# Side-chain changes in a minibinder against a DUF488 family protein

The target was a DUF488 family protein from Bacillota.

Target sequence: MVYTSRYSNPELRTGKYTAVRISLGTPRWNIGYSLDAEMPDLMPFGLLHKFELYEDFERAYFARLDQKGVKRILSQLQRFEGMGKDVVLLCYEDIRKGPDDWCHRRTFADWWQQRTGEVIPELFDPTPDPAKPRQAPSKRSLETPPTTSPIEQLALF

Starting binder sequence: NKIKLLKKLKHIADEIEETSKLAIKYINIMKDKGKPTKDELEILGEIMEEIGIMFIIFVKTYKKIMQ

Predicted starting complex, target first:
């Protein structure tokens, strides 16, 4: 089974999952577990800071994934699942904060569902819900820091 | 306001360093195998694109400080 999650989800500390990084950087804090692998095919190299609008990012990210193809990506996911645990694809954002806090991990899941019909769910996060759902704004950034100040966001990288 | 821009410059430099380490890791994988695959070379090209974009953003931010 394949899921997506943020790094800070305490379910990752249980040892039940293969932890796979798909963010451009690595966590700068103690996450309480080791990352088992990386999957650069899903990393948004050259795309995160290029666009103001999520829709433009989504289109470019989808085009990159289409160029790599479902078969290539499936092969890598199956290799990770072959390590004997369910797979979790990891990046930073807490998407429960609302549509402004989007992450390319969900953009990948949307692409996967559109191309294969299969759902890659967000892993249940038992931490308190930080916000109620909000209406989707026209602007998003997946790897851009959450709506904290630029100074605070610089510390996350 | 200039301190904010300097912190952004440091963040970009840190990101370039981390992305460059990933590039080195992929180069070493290809060297250890003795022959790069097309997929590995493609990923390396994408990593280098990210580094290039970060340098462009760095220069733009630097120019704002110089104004």
């Amino acid at each position: 089974m394949v899921y997506t999650s943020r790094y800070s989800n305490p379910e990752l500390r249980t040892g039940k999952y293969t932890a796979v990084r798909i963010s451009l950087g690595t966590p700068r804090w103690n996450i309480g577990y080791s990352l088992d692998a990386e999957m650069p095919d899903l990393m948004p190299f050259g795309l995160l800071h290029k666009f103001e609008l999520y829709e433009d990012f989504e289109r470019a990210y989808f085009a990159r994934l289409d160029q790599k193809g479902v078969k290539r990506i499936l092969s890598q996911l199956q290799r990770f699942e072959g390590m004997g645990k369910d797979v979790v694809l990891l990046c930073y954002e807490d998407i429960r904060k609302g549509p402004d806090d989007w992450c390319h991990r969900r953009t990948f899941a949307d692409w996967w569902q559109q191309r294969t019909g299969e759902v890659i769910p967000e892993l249940f996060d038992p931490t308190p819900d930080p916000a109620k759902p909000r209406q989707a704004p026209s602007k998003r950034s997946l790897e851009t820091p959450p709506t904290t100040s630029p100074i605070e966001q610089l510390a996350l990288f | 306001n200039k301190i904010k821009l300097l912190k952004k410059l440091k963040h970009i430099a840190d990101e370039i360093e981390e992305t460059s380490k990933l590039a080195i890791k992929y180069i070493n994988i290809m060297k250890d195998k003795g022959k790069p695959t097309k997929d590995e070379l493609e990923i390396l090209g994408e990593i280098m694109e990210e580094i290039g974009i970060m340098f462009i953003i760095f220069v733009k931010t630097y120019k704002k400080i110089m104004q």

All structures and binding outcomes here were predicted by computation, not measured.

## I43W and E46F

In the starting design, the first incumbent, Ile43 of helix 2 rested on target Pro40, while Glu46 lay against target Phe45 and formed salt bridges with Arg64 and Lys68. Making both aromatic was predicted to destabilize the complex greatly. No reliable binding arrangement emerged. Added bulk or lost charge could have been responsible.

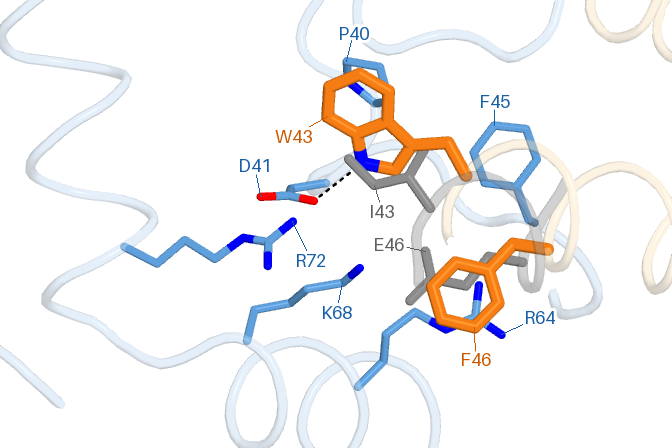
I43W and E46F near target Pro40, Phe45, Arg64 and Lys68, with old side chains gray, new ones orange and target residues blue. In every panel, a dashed line is a polar contact in that particular model; the description keeps to bonds found in a majority of the models.

## H11T and E49Y

Binder His11 touched target Leu154 and Phe157, and binder Glu49 touched target Gly46 and paired with Arg64. The double mutant was expected to be a weaker binder. Its position on the target was uncertain, and neither change could be blamed alone.

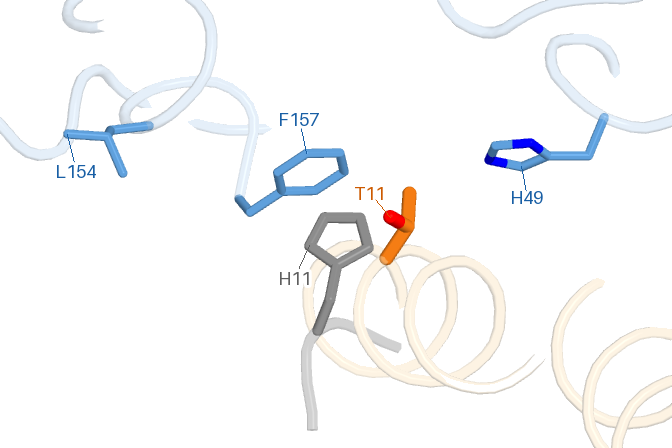
H11T beside target His49, Leu154 and Phe157.

## E18R

Glu18, in binder helix 1, lay against the target loop at Gly25 and Thr26, hydrogen bonding to the threonine's backbone and side chain. Arginine here was predicted to destabilize the complex. The mutant could not be placed confidently, perhaps because arginine cannot accept hydrogen bonds as glutamate does and would repel nearby target Arg28.

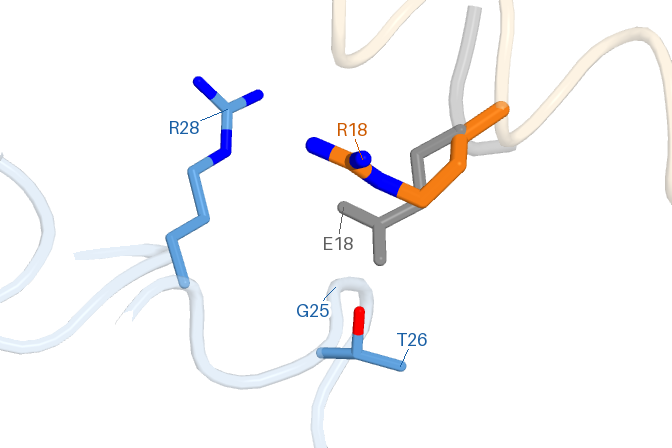
E18R with target Gly25, Thr26 and Arg28.

## A13G

Binder Ala13 had no consistent contact with the target. Glycine left predicted binding about the same, and the incumbent stayed. It made no steady contact either, and its tendency to loosen helices apparently mattered little here.

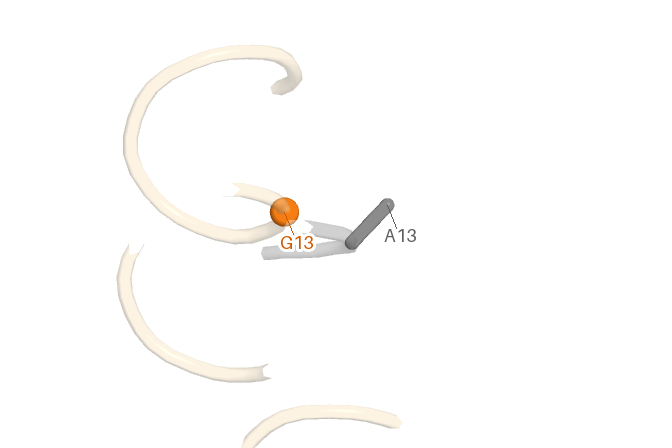
A13G, with no target residue close enough to show.

## H11L and E46N

These changes replaced binder His11, which touched target Leu154 and Phe157, and binder Glu46, the partner of target Arg64 and Lys68. A much weaker binder was expected. No dependable pose was found. Neutral asparagine cannot form salt bridges, a plausible cause, although the leucine may have contributed.

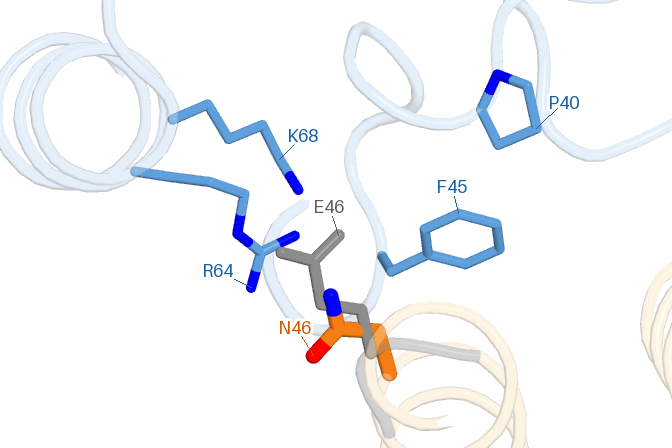
E46N near target Phe45, Arg64 and Lys68.

## E15D

Binder Glu15 only grazed target His49 and Phe157. Shortening it made little difference to predicted stability, so the change was not kept. Asp15 formed a salt bridge with target Arg28, and binder Ile53 reached target His49, but these contacts brought no evident benefit.

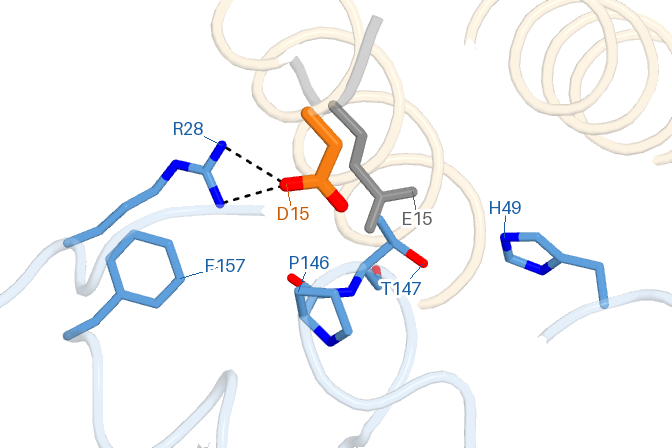
E15D with target Arg28, His49 and Phe157.

## D14Y

Binder Asp14 lay against target Arg28 in a salt bridge. The tyrosine mutant was expected to bind about as well as the incumbent, which remained. The ring still touched Arg28, and binder Leu22 gained contact with target Pro40 and Met43, possibly offsetting the lost charge pair.

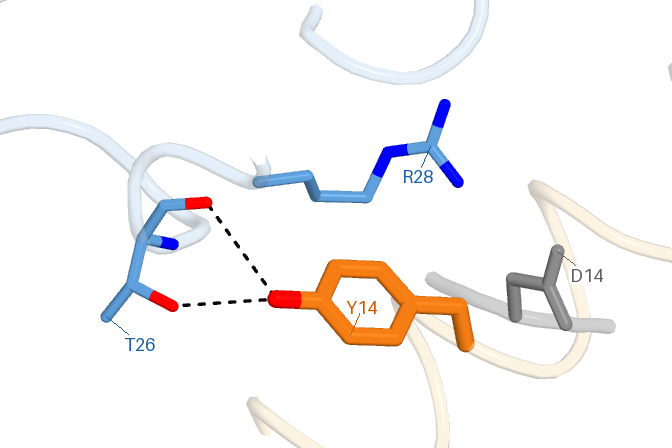
D14Y beside target Thr26 and Arg28.

## E18D

This change shortened binder Glu18, which contacted target Gly25 and hydrogen bonded to Thr26, by one methylene group. It was predicted to stabilize the complex greatly, and the mutant became the incumbent. Asp18 kept those contacts and added a salt bridge with target Arg28. Binder Glu17 also paired with Arg28, and binder Leu22 reached target Met43. The shorter acid probably let helix 1 settle where it could engage Thr26 and Arg28 together.

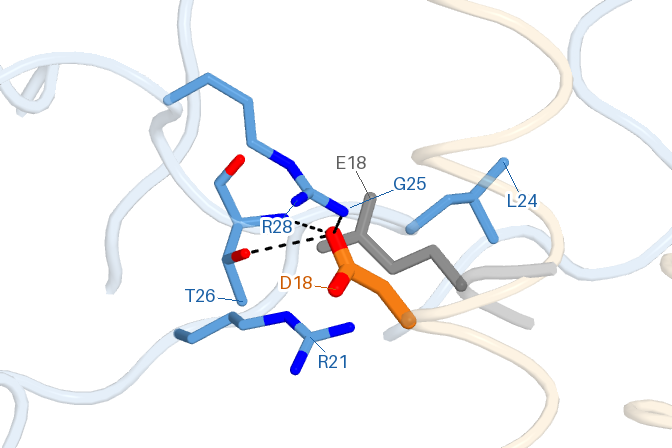
E18D against target Gly25, Thr26 and Arg28.

## K7F and E46T

Binder Lys7 skimmed target Phe157, whereas binder Glu46 bridged target Arg64 and Lys68. With both replaced, the design was expected to be a far weaker binder. Phe7 found no steady partner, and Thr46 kept contact with target Phe45 but lost both salt bridges. That loss seemed the likelier cause, although it was not tested alone.

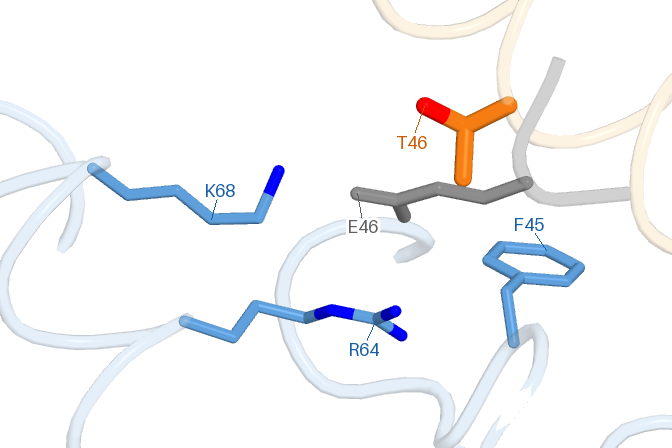
E46T with target Phe45, Arg64 and Lys68.

## E17R

In the incumbent, Glu17 formed a salt bridge with target Arg28. Reversing its charge was predicted to destabilize the complex. Arg17 sat close to Arg28, so attraction had presumably become repulsion.

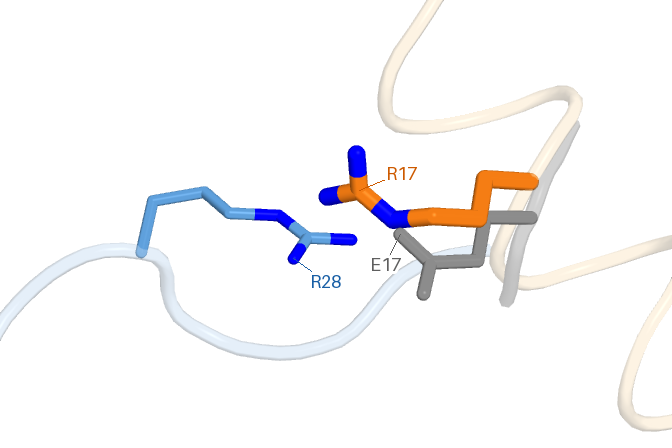
E17R next to target Arg28.

## I43T

Binder Ile43 rested on target Pro40. With threonine, expected binding was essentially unchanged, and isoleucine was retained. The smaller residue merely brushed target Pro40, Asp41, Lys68 and Arg72, suggesting that the isoleucine's contact had contributed little.

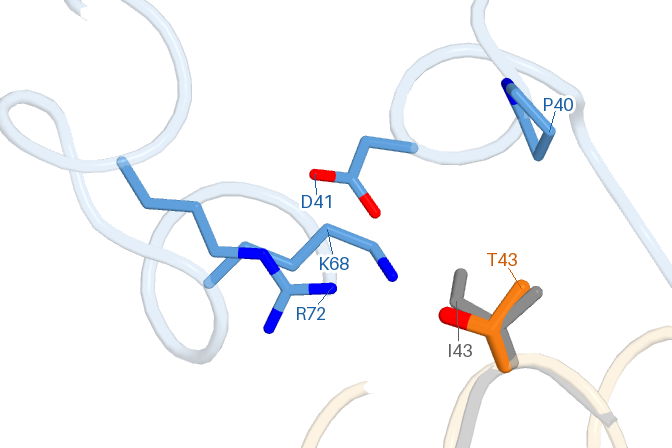
I43T among target Pro40, Asp41, Lys68 and Arg72.

## I12F and L22K

Binder Ile12 had no lasting target contact, while binder Leu22 nestled against target Glu38, Met43 and Phe45. Together the changes were predicted to destabilize the complex severely. The mutant had no well-defined placement. Lysine may have put a charge on a largely nonpolar patch, or phenylalanine may have disturbed the binder's own packing.

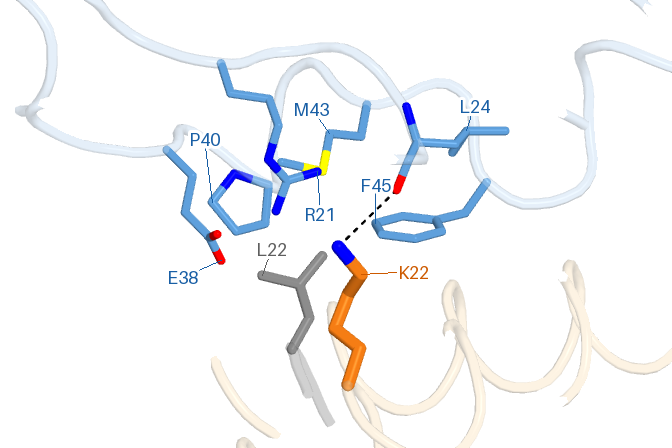
L22K near target Glu38, Met43 and Phe45.

## I53D

Ile53, in binder helix 2, leaned on target Gly46. The aspartate mutant was expected to be neither a stronger nor a weaker binder and was set aside. Asp53 scarcely reached Gly46, so this contact appeared dispensable.

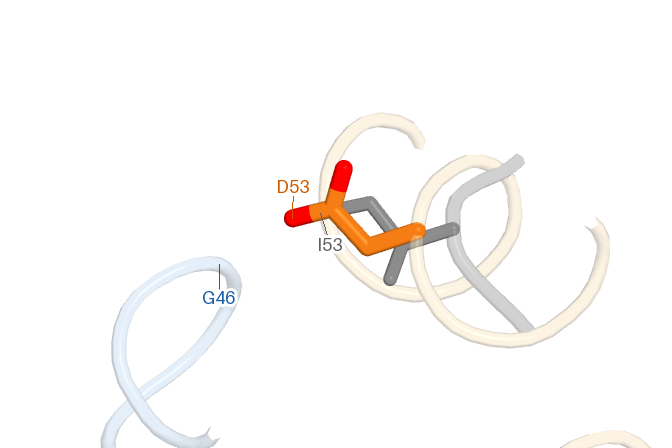
I53D beside target Gly46.

## T19N and I43L

Binder Thr19 touched target Phe45, and binder Ile43 touched target Pro40. This mutant was expected to be a stronger binder, and both changes joined E18D in the incumbent. Asn19 hydrogen bonded to the backbone of target Leu24, while Leu43 contacted both Pro40 and Phe45. Leucine may have taken over packing against the ring as asparagine supplied a polar anchor, but their contributions could not be separated.

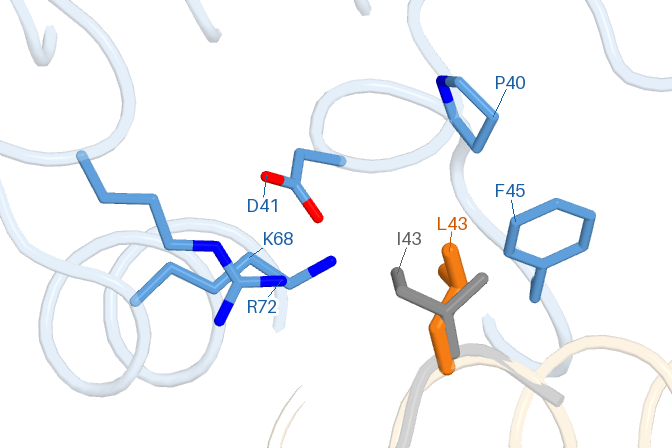
I43L with target Pro40 and Phe45.

## D18Q

Binder Asp18 held target Gly25, Thr26 and Arg28. Glutamine in its place was predicted to destabilize the complex markedly. It preserved the Thr26 hydrogen bonds but lost Gly25 and the salt bridge. Binder Glu17 also parted from Arg28, and binder Leu22 from target Glu38 and Met43. Hydrogen bonding alone therefore seemed insufficient, with a short, charged side chain probably helping to seat the helix.

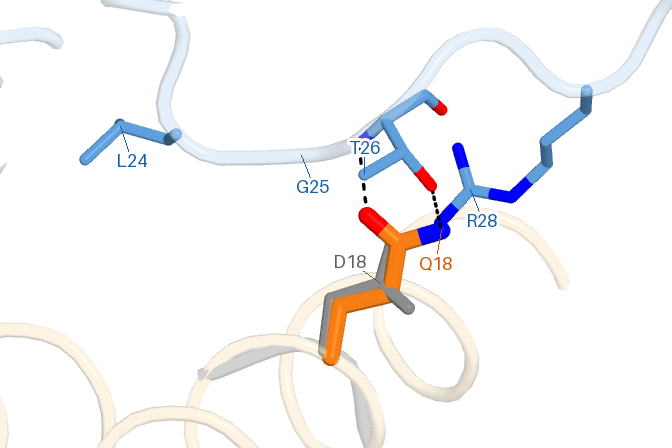
D18Q near target Gly25, Thr26 and Arg28, with the old binder laid onto the new pose.

## D39E

Binder Asp39 formed a salt bridge with Arg72 in a target helix. Lengthening the acid had no appreciable effect on predicted stability, and the incumbent stood. Glu39 touched Arg72 without the bridge, suggesting that this charge pair mattered little.

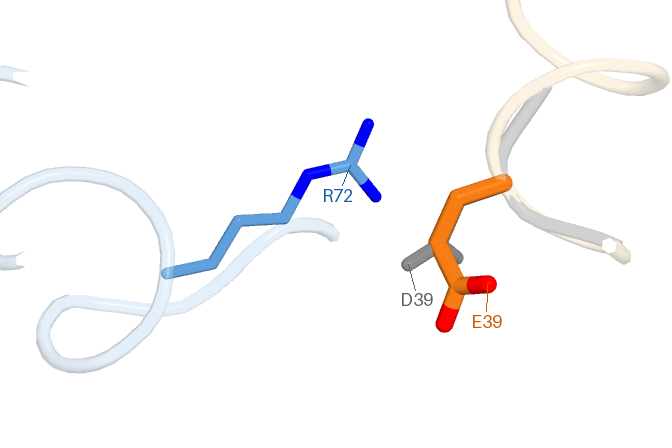
D39E at target Arg72, with the old binder superimposed on the new pose.

## E15L

In the incumbent, Glu15 made only glancing contact with target Gly25. Leucine was predicted to stabilize the complex and was carried forward. It packed against target Leu24 and Leu154. An underused charge had given way to hydrophobic contact, which may explain why leucine helped where aspartate had not.

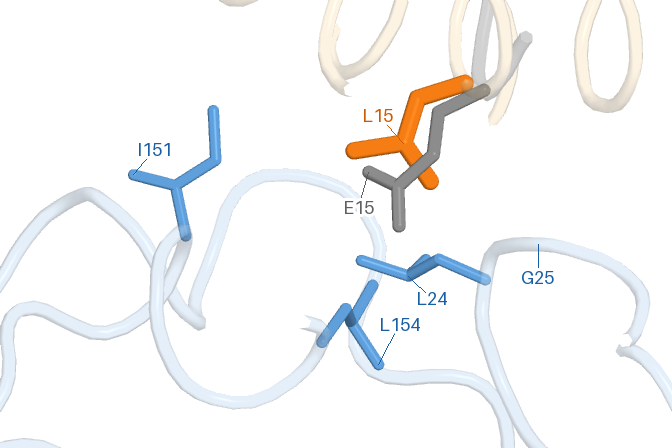
E15L among target Leu24, Gly25, Ile151 and Leu154.

## I47Y

Binder Ile47 sat against target Phe45. With tyrosine there, a much weaker binder was expected. No trustworthy complex was obtained, but a large ring with a polar hydroxyl probably fitted poorly among the binder side chains already surrounding Phe45.

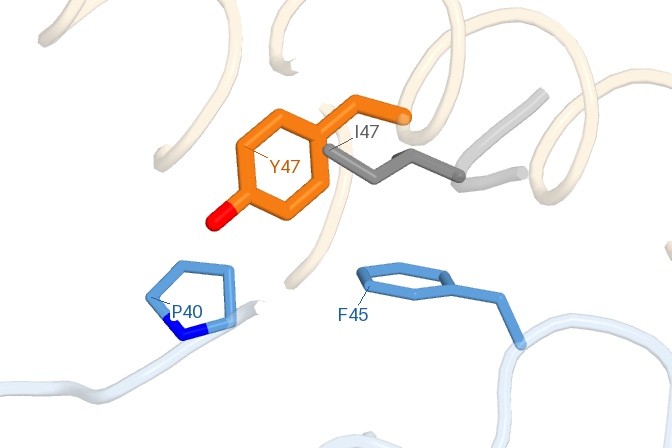
I47Y beside target Pro40 and Phe45.

## I57L

Binder Ile57 contacted target His49. Predicted binding held steady with leucine, and the change was not adopted. Leu57 made the same contact, so either branching pattern seemed acceptable.

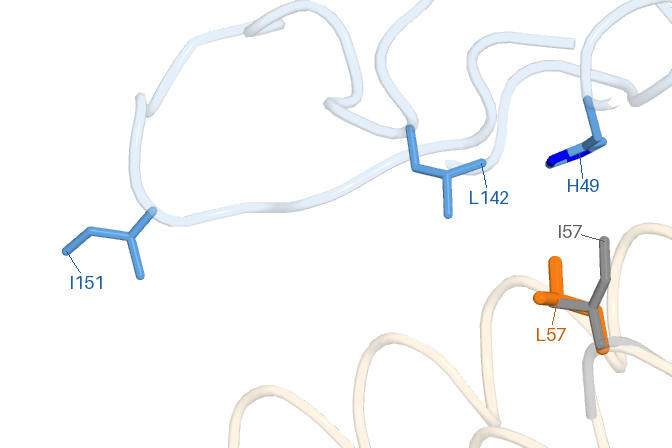
I57L near target His49, Leu142 and Ile151.

## The final design: E15L, E18D, T19N and I43L

The last incumbent was the best design overall and was expected to be a far stronger binder than the start.

Final binder sequence: NKIKLLKKLKHIADLIEDNSKLAIKYINIMKDKGKPTKDELELLGEIMEEIGIMFIIFVKTYKKIMQ

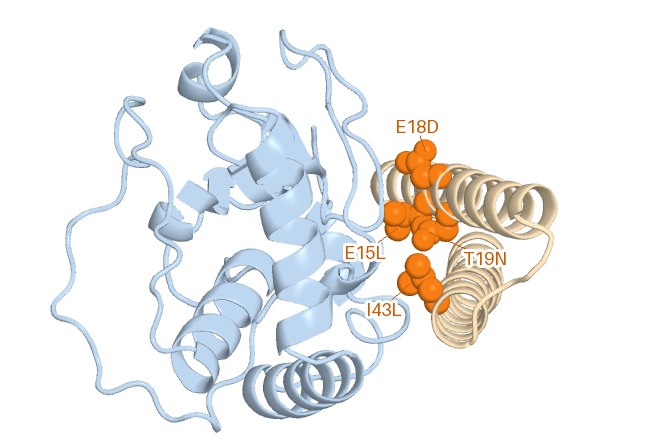
The whole final complex, with the target pale blue, the binder pale orange and side chains that differ from the start as orange spheres.

## What this target wants from a binder

On binder helix 1, the predictions favored a short acid at position 18 to engage target Thr26 and Arg28, supported by glutamate at 17. They also favored leucine at binder position 15, against target Leu24 and Leu154. Binder Asn19 and Leu43 were favored as a pair, providing a hydrogen bond to the target backbone and nonpolar packing.

Around target Phe45, the best design kept aliphatic side chains at binder positions 22 and 47, plus glutamate at 46 to pair with target Arg64 and Lys68. The evidence for 22 and 46 came only from double mutants. Binder positions 13, 14, 39, 53 and 57 each tolerated the one substitution tried.

The predictions argued against positive charge near target Arg28, longer side chains at binder position 18 and a bulky ring at 47. Less directly, they disfavored lysine at 22 and losing the acid at 46.